Designing a minibinder against a Solitalea SRPBCC protein

How can a small helical protein cover a surface that is part oily and part polar? The target, a ligand-binding SRPBCC domain-containing protein from Solitalea, presents a helical face rich in aromatic rings, bordered by proline-containing loops, a strand and positively charged side chains. All structures and binding outcomes here are computed, and none has been measured.

Target sequence: MRIYITTKINQKPDRVFSLFNKELFLALVPPGLKVQLLRFDGCKTGDEVHLLIKFPFAEQKWFSKITAHSFSDSNYSFIDEGIELPFFIKQWKHIHTVKSGESDNCSEIIDDISFESGSIIIGWLVYPFLYFTFLYRRPIYKQFLDV

Starting binder, 67 residues: REELKEFVADLKRFFKYIMGELAEYEKEIAESDPDRREQLQKNAAMARTGGEFALELFDFLEELLAA

Modelled complex:
């Protein structure tokens, strides 16, 4: 299943990417979802991000690893892939991109996600939840970048 | 049981809120590059249909948990 969401920002790509840190990551967590950040290394190949998601019925691990990155002044990209995932996700790949927009002073943030749930029924139930989780990023990106 | 009621209520509030953001994003998609527009609209439509179904499910779960 695929989720592809774009966000236009009226800031240069290097400034946008400079805010991709622990503080932004925690602000991107939707309200009502309880998470514990166990590890946050960064966005470079070999870095890991470890979350513990606290559902009322269980705690679930969401551990990912950055498997690739490519940073230039006008195009920042990194890929995170699931190492250990909640029971409803069997495979996770998230390509993060921050690139130049229509002008040098504009950027486009791209959240390109592919995942598999192991069941078509679970996938359809989970899809709206995941899509909205990543859609929530749009107002938060704009808030942090004052655009 | 009380934690589960609160979780369902929180999900319902989030989904209601985010439907507004979805509507704004759908307007931006309609103005986007024709090459990407169809796929972006398809993904947003899946989320809208799934989200509307989930809100009905949340209402049902709230009634079930209240009993």
């Amino acid at each position: 299943m695929r989720i592809y969401i774009t966000t236009k920002i009226n800031q240069k790509p290097d400034r946008v990417f400079s805010l991709f840190n622990k503080e932004l990551f925690l602000a991107l967590v939707p309200p009502g979802l309880k998470v514990q950040l166990l590890r946050f290394d960064g966005c470079k190949t070999g870095d890991e991000v470890h979350l513990l998601i606290k559902f009322p019925f269980a705690e679930q691990k969401w551990f990912s690893k950055i498997t690739a990155h490519s940073f230039s002044d006008s195009n920042y990209s990194f890929i995170d892939e699931g190492i250990e995932l909640p029971f409803f996700i069997k495979q996770w790949k998230h390509i993060h991109t921050v690139k130049s927009g229509e002008s040098d002073n504009c950027s486009e943030i791209i959240d390109d996600i592919s995942f598999e749930s192991g069941s078509i029924i679970i996938g359809w139930l989970v899809y709206p939840f995941l899509y909205f989780t990543f859609l929530y990023r749009r107002p938060i990106y704009k808030q942090f970048l004052d655009v | 049981r009380e934690e589960l009621k609160e979780f369902v209520a929180d999900l319902k509030r989030f989904f209601k809120y985010i439907m507004g953001e979805l509507a704004e994003y759908e307007k931006e998609i309609a103005e986007s590059d024709p090459d990407r527009r169809e796929q972006l609209q398809k993904n947003a439509a899946m989320a809208r249909t799934g989200g509307e179904f989930a809100l009905e499910l949340f209402d049902f779960l709230e009634e079930l948990l209240a009993a």

Target residues are always labelled as such, and all others belong to the binder. Each trial edits the running best, initially the starting design.

Trial 1. What does M46Q do in the binder's second helix, where methionine rests against target Y127?

Prediction: Binding is about the same, so the edit is not kept. Glutamine touches target W124 and Y127, and N43 gains hydrogen bonds to the target, without a clear net benefit.

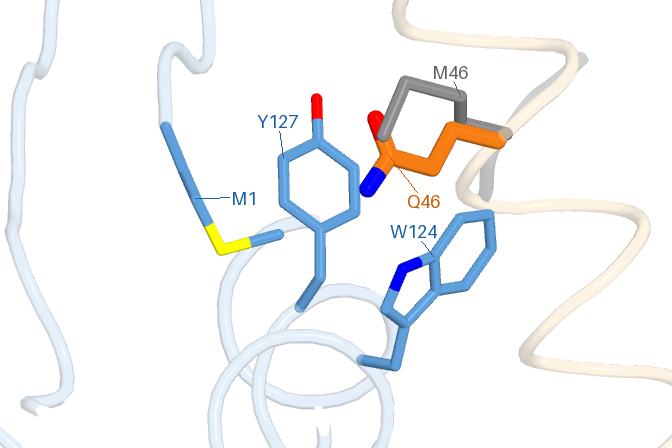
M46Q beside target M1, W124 and Y127, with the old side chain gray, the new one orange and target residues blue. Throughout, dashed lines are the polar contacts of just the one model drawn; the description keeps to bonds found in a majority of the models.

Trial 2. What follows from E3Q, F15N, E21D and L40F? E3 grazes target P56, F15 covers target P128, F129 and F132, E21 meets target L135 and P139, and L40 touches target Y4.

Prediction: The variant comes out far behind. N15 only brushes target F132, and D21 loses target P139. Uncovering the aromatic patch is a plausible cost, though no edit is isolated.

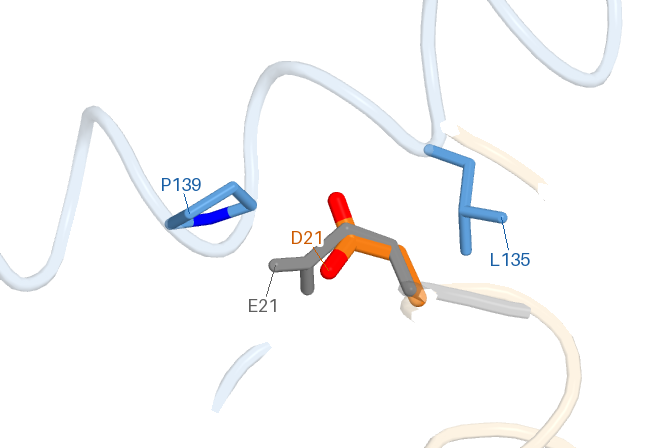
E21D with target L135 and P139.

Trial 3. Does N43H matter, where asparagine lightly contacts target R2, I3, Y4, Y127 and Y131?

Prediction: Little changes, and N43 stays. Histidine leans on target R2, a contact that seems to add little.

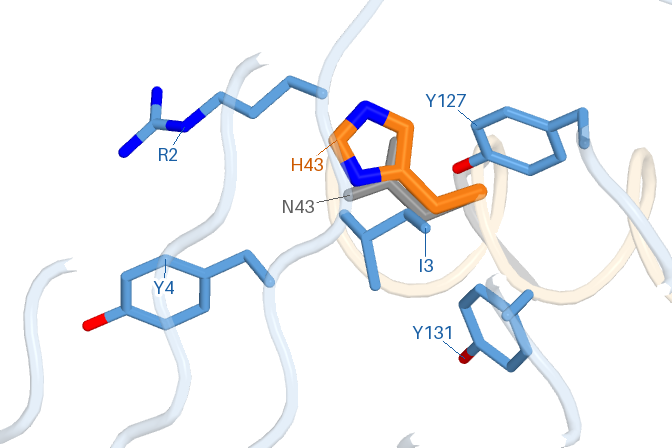
N43H among target R2, I3, Y4, Y127 and Y131.

Trial 4. How do F15D, I18K, Y25F and L40Y fare? F15 and I18 share target F132, and I18 also meets target L135 and Y136. Y25 hydrogen-bonds to the backbone of target T6, and L40 touches target Y4.

Prediction: This design is predicted to bind much more weakly. D15 hardly reaches the target, K18 loses target L135, and F25 lacks the hydroxyl for the hydrogen bond. Placing charges against an oily surface probably contributes.

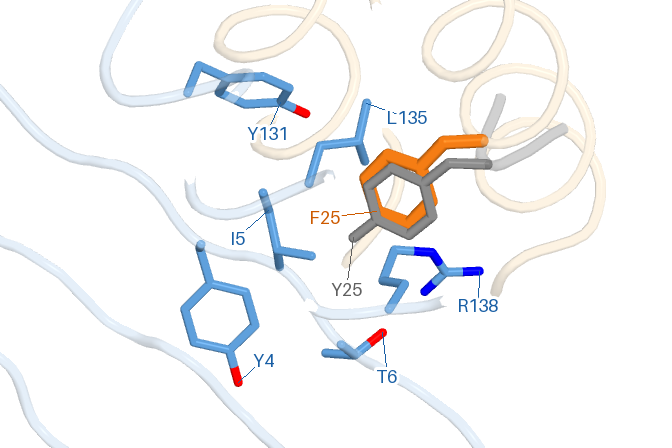
Y25F near target Y4, I5, T6, Y131, L135 and R138.

Trial 5. What about D10L, I18L, R36K and A47Q? D10 touches target G32, I18 spans target F132, L135 and Y136, R36 hydrogen-bonds to target Y4, and A47 sits against target Y131 and F132.

Prediction: Binding is far less likely, by the model. Most contacts survive, although Q47 loses target F132. Glutamine may be too large there, but the contacts do not explain so steep a fall.

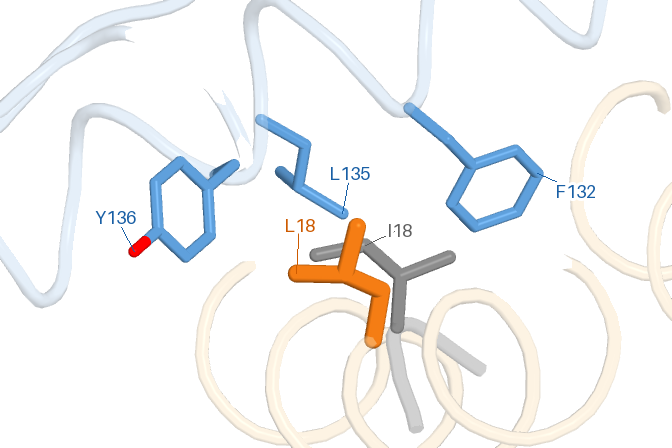
I18L against target F132, L135 and Y136.

Trial 6. What happens with L11I, F15Y, R36E and L40A? L11 and F15 both contact target F129, while R36 and L40 both contact target Y4.

Prediction: The variant falls far behind. The model cannot place it reliably on the target, so the loss cannot be traced to any contact or edit.

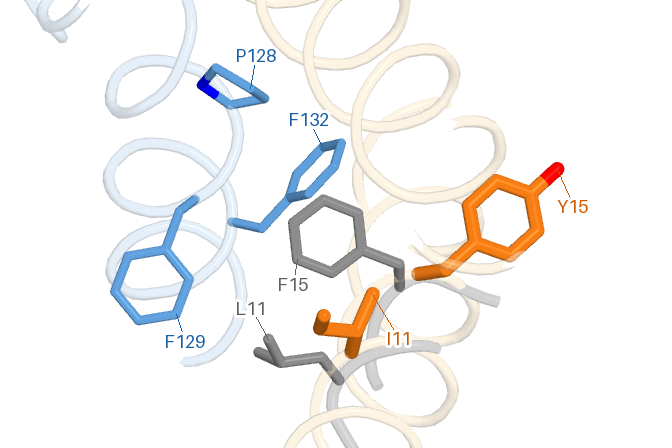
F15Y and L11I, laid onto the earlier design's pose, with target P128, F129 and F132.

Trial 7. What is the effect of E28L, where glutamate forms salt bridges with target R138 and K142?

Prediction: The designs come out about level, and E28 remains. Leucine forfeits both bridges and only grazes target R138, suggesting that these charge pairs contribute little.

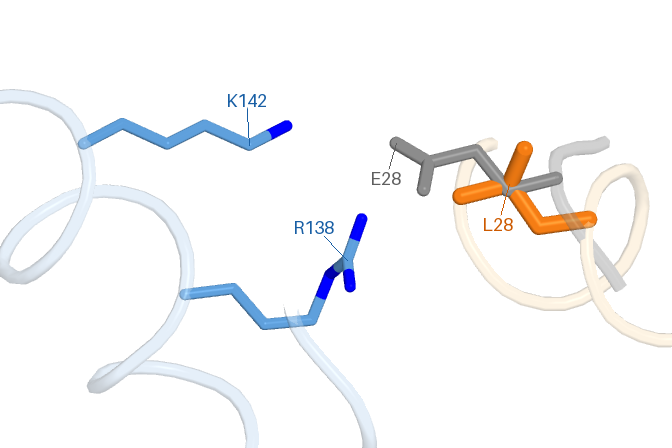
E28L with target R138 and K142.

Trial 8. How does the first helix respond to F14Y, E21Y, L22I and Y25F? F14 lies between target P30, P31, F132 and Y136, and the other three all touch target L135.

Prediction: The design is expected to bind more weakly. Y14 hydrogen-bonds to the backbone of target P31, but F7, D10 and L11 lose contacts, and F25 cannot bond to target T6. The helix appears to settle into a poorer fit.

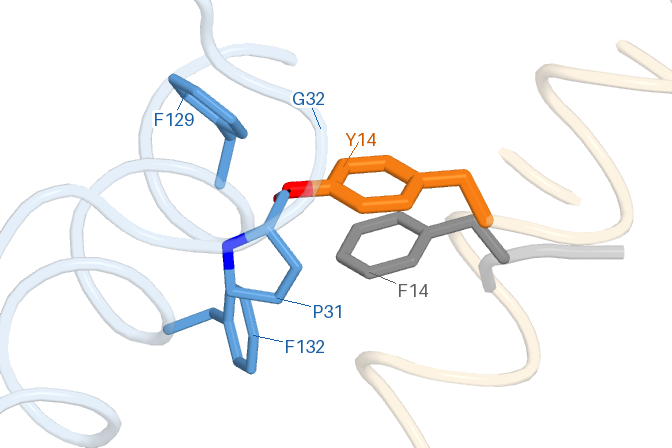
F14Y with target P31, G32, F129 and F132, the old binder laid onto the new pose.

Trial 9. What does A47V alone do, where alanine meets target Y131 and F132?

Prediction: It comes out behind. Valine keeps both neighbors and adds target Y127, so the likely trouble is bulk in a space suited to a methyl group.

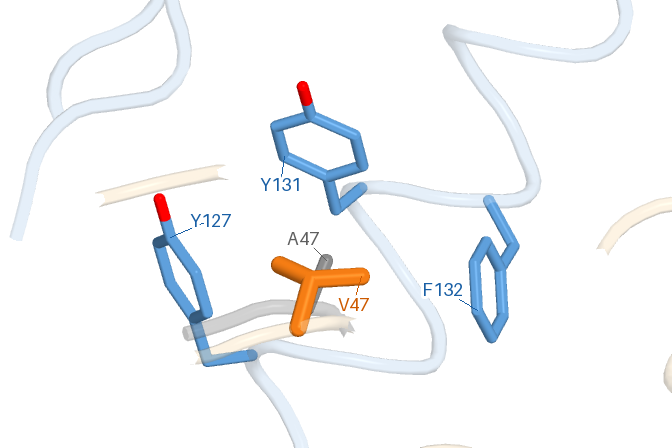
A47V beside target Y127, Y131 and F132.

Trial 10. And A47F, at the same spot against target Y131 and F132?

Prediction: Modelled binding is much weaker. The ring reaches target Y127 and P128 but loses target F132, while M46 parts from target Y127. This too suggests crowding.

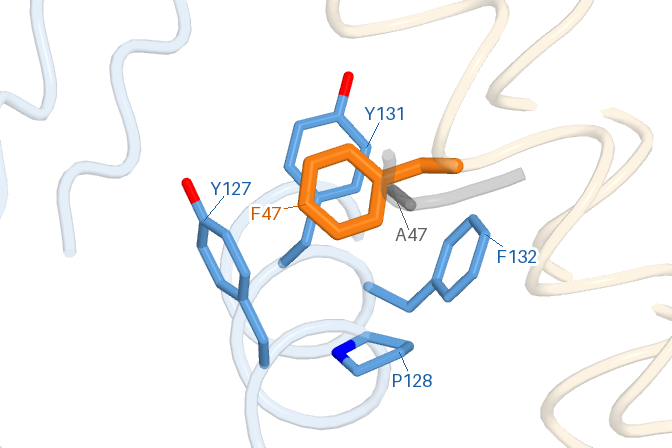
A47F among target Y127, P128, Y131 and F132.

Trial 11. What comes of F15I, Y17V, Y25F and A47M? F15 and A47 share target F132, Y17 touches target Y136, and Y25 bonds to the backbone of target T6.

Prediction: The variant is far less likely to bind. I15 and V17 make no lasting contact, F25 loses the hydrogen bond, and F7 and D10 lose their partners. Smaller side chains on one helix and a larger one on the other may tilt the binder.

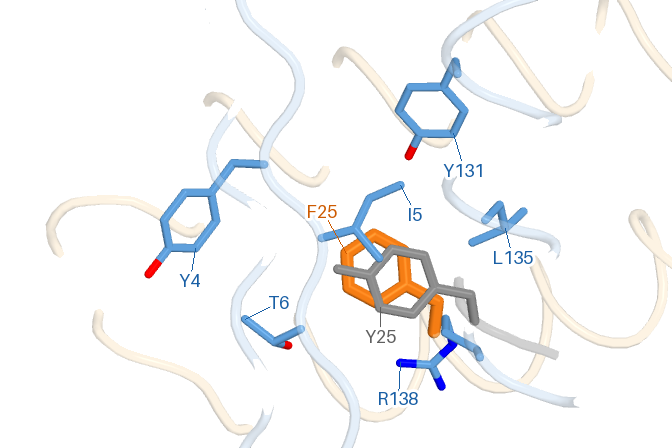
Y25F with target Y4, I5, T6, Y131, L135 and R138.

Trial 12. Does L11I by itself make a difference, where leucine lies against target F129?

Prediction: The result is essentially a tie, and L11 stays. Isoleucine makes the same contact, so either oily shape seems acceptable.

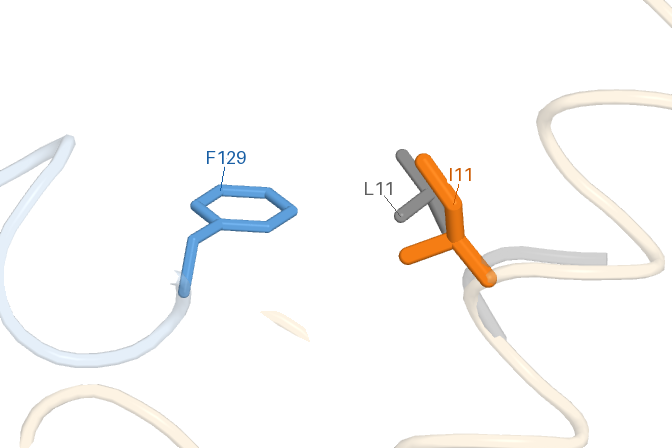
L11I against target F129.

Trial 13. What about N43Q, lengthening the amide that skims target R2, I3, Y4, Y127 and Y131?

Prediction: This design is predicted to bind more tightly and becomes the running best. Q43 hydrogen-bonds to the backbone of target R2 and Y4 and rests on target I3. The extra methylene probably brings the amide within reach of the strand. Y25 also gains a backbone bond to target Y4, while E28 loses its bridge to target K142.

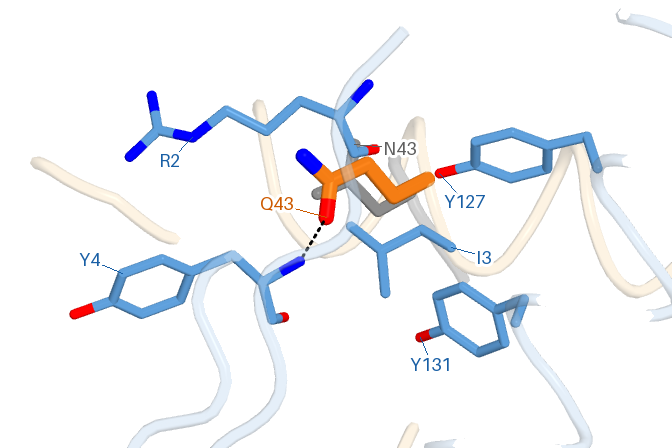
N43Q among target R2, I3, Y4, Y127 and Y131.

Trial 14. How do F7D, E21Q, E28D and Q43K fare? F7 covers target F55 and P56, both glutamates pair with target R138, and Q43 bonds to the target strand.

Prediction: The variant comes out far behind, with no dependable bound structure. Losing both an oily contact and the strand-binding amide could be responsible, but this is conjecture.

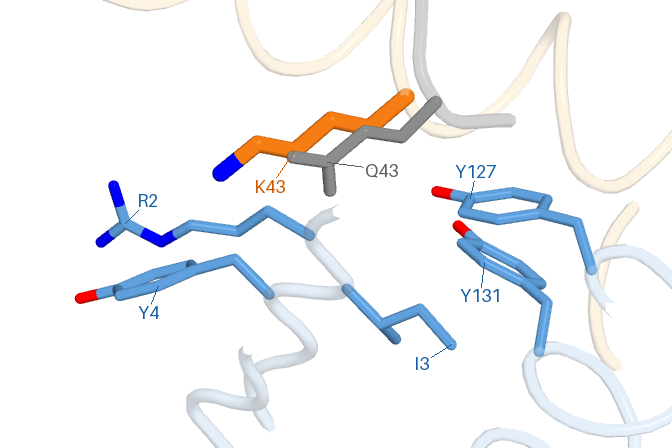
Q43K, laid onto the earlier design's pose, with target R2, I3, Y4, Y127 and Y131.

Trial 15. What follows from E3D, D10A, A44T and G50L? D10 touches target G32, while E3, A44 and G50 just brush target P56, Y131 and P128, respectively.

Prediction: Binding is about as likely as before, and none is kept. L50 reaches target W124, Y127 and P128, but Q43 loses its bond to target R2 and A47 loses target F132. Gains and losses may cancel.

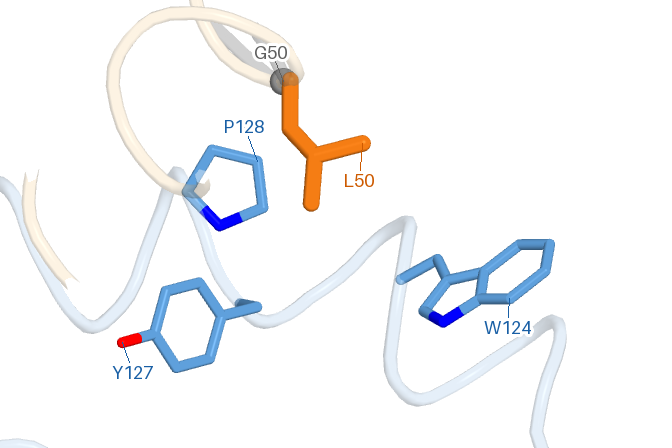
G50L beside target W124, Y127 and P128.

Trial 16. What does Q43V do, where glutamine bonds to the backbone of target R2 and Y4?

Prediction: Computed binding weakens sharply. Valine touches target Y131 instead, and its side chain cannot form hydrogen bonds. E21 and Y25 also lose contacts, which suggests that a polar residue here helps seat the binder.

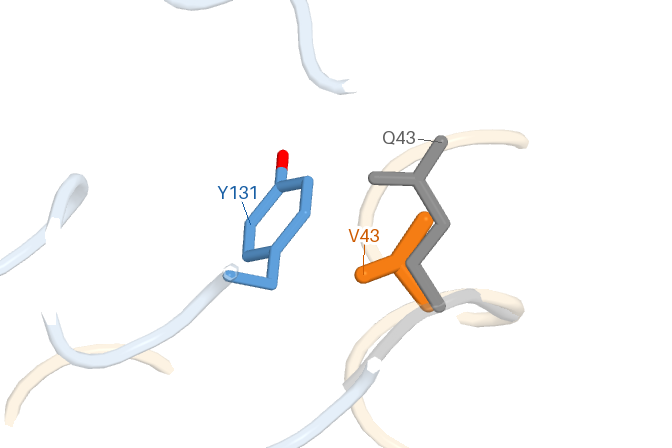
Q43V with target Y131, the old binder laid onto the new pose.

Trial 17. What happens with F15Y, I18N, L40M and A54G? F15 contacts target F129 and F132, I18 spans target F132, L135 and Y136, L40 touches target Y4, and A54 has no consistent target partner.

Prediction: The variant comes out ahead, and all four edits join the running best. Y15 keeps the ring contacts, adds target P128 and hydrogen-bonds to the backbone of target F129. N18 touches only target F132, M40 stays on target Y4, and G54 remains unengaged. The new bond may help, as may F14 reaching target F129 and T133. No single edit can take the credit, especially as F15Y was also part of the loss in trial 6.

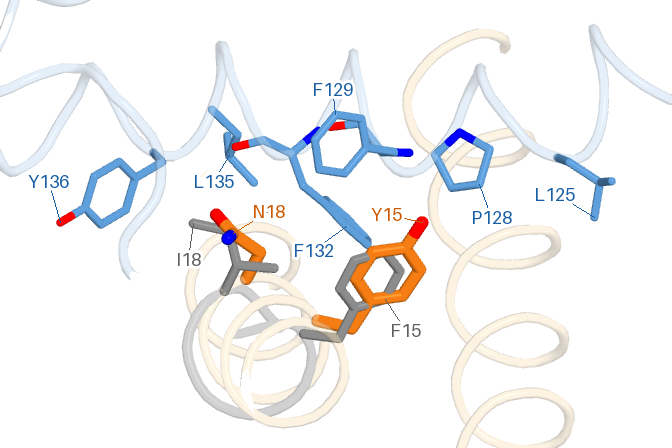
F15Y and I18N with target L125, P128, F129, F132, L135 and Y136.

Trial 18. Does E28A matter, where glutamate still pairs with target R138?

Prediction: There is no clear change, and E28 is retained. Alanine gives up the salt bridge, which again looks dispensable.

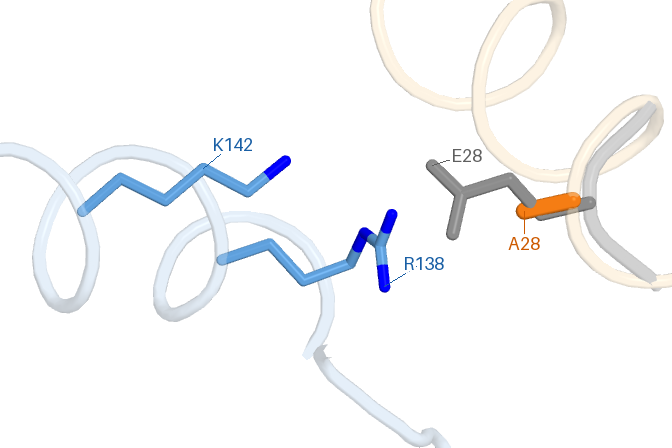
E28A near target R138 and K142.

Trial 19. What does A44W do, where alanine lightly touches target Y131?

Prediction: It draws about level and is not adopted. M46 gains target W124, but tryptophan itself only grazes target Y131, perhaps because it points mostly toward solvent.

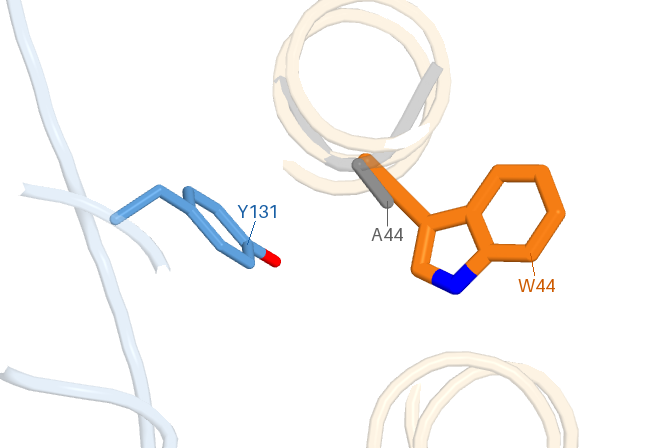
A44W beside target Y131.

The overall best is the design from trial 17, which carries F15Y, I18N, L40M, N43Q and A54G and is predicted to bind more tightly than the start.

Final sequence: REELKEFVADLKRFYKYNMGELAEYEKEIAESDPDRREQMQKQAAMARTGGEFGLELFDFLEELLAA

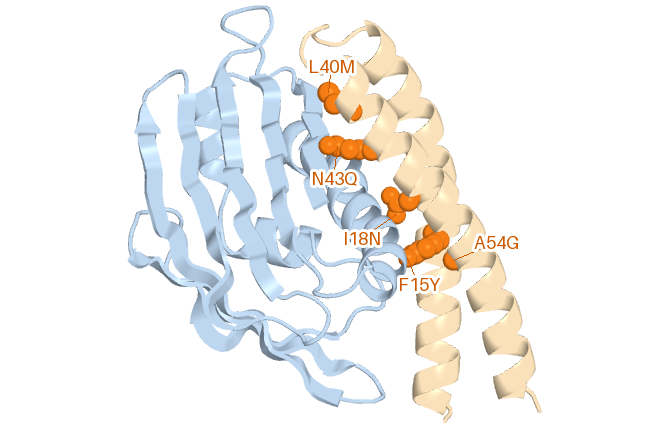
The final complex, with the target pale blue, the binder pale orange and side chains that differ from the start as orange spheres.

What does this target want from a binder? The predictions favor a largely aromatic and oily first helix: F7 on target F55 and P56, leucine or isoleucine at 11, rings at 14 and 15 around target F129 and F132, and L22 on target L135. They also favor polar groups that reach the target's backbone. Glutamine at 43 is the clearest case, while support for the hydroxyls of Y15 and Y25 comes only from combined edits.

Position 47 does best as a small alanine, whereas 28, 44 and 46 tolerate the replacements tried. The predictions argue against bulk at 47, valine at 43 and, less certainly, removing the ring at 15.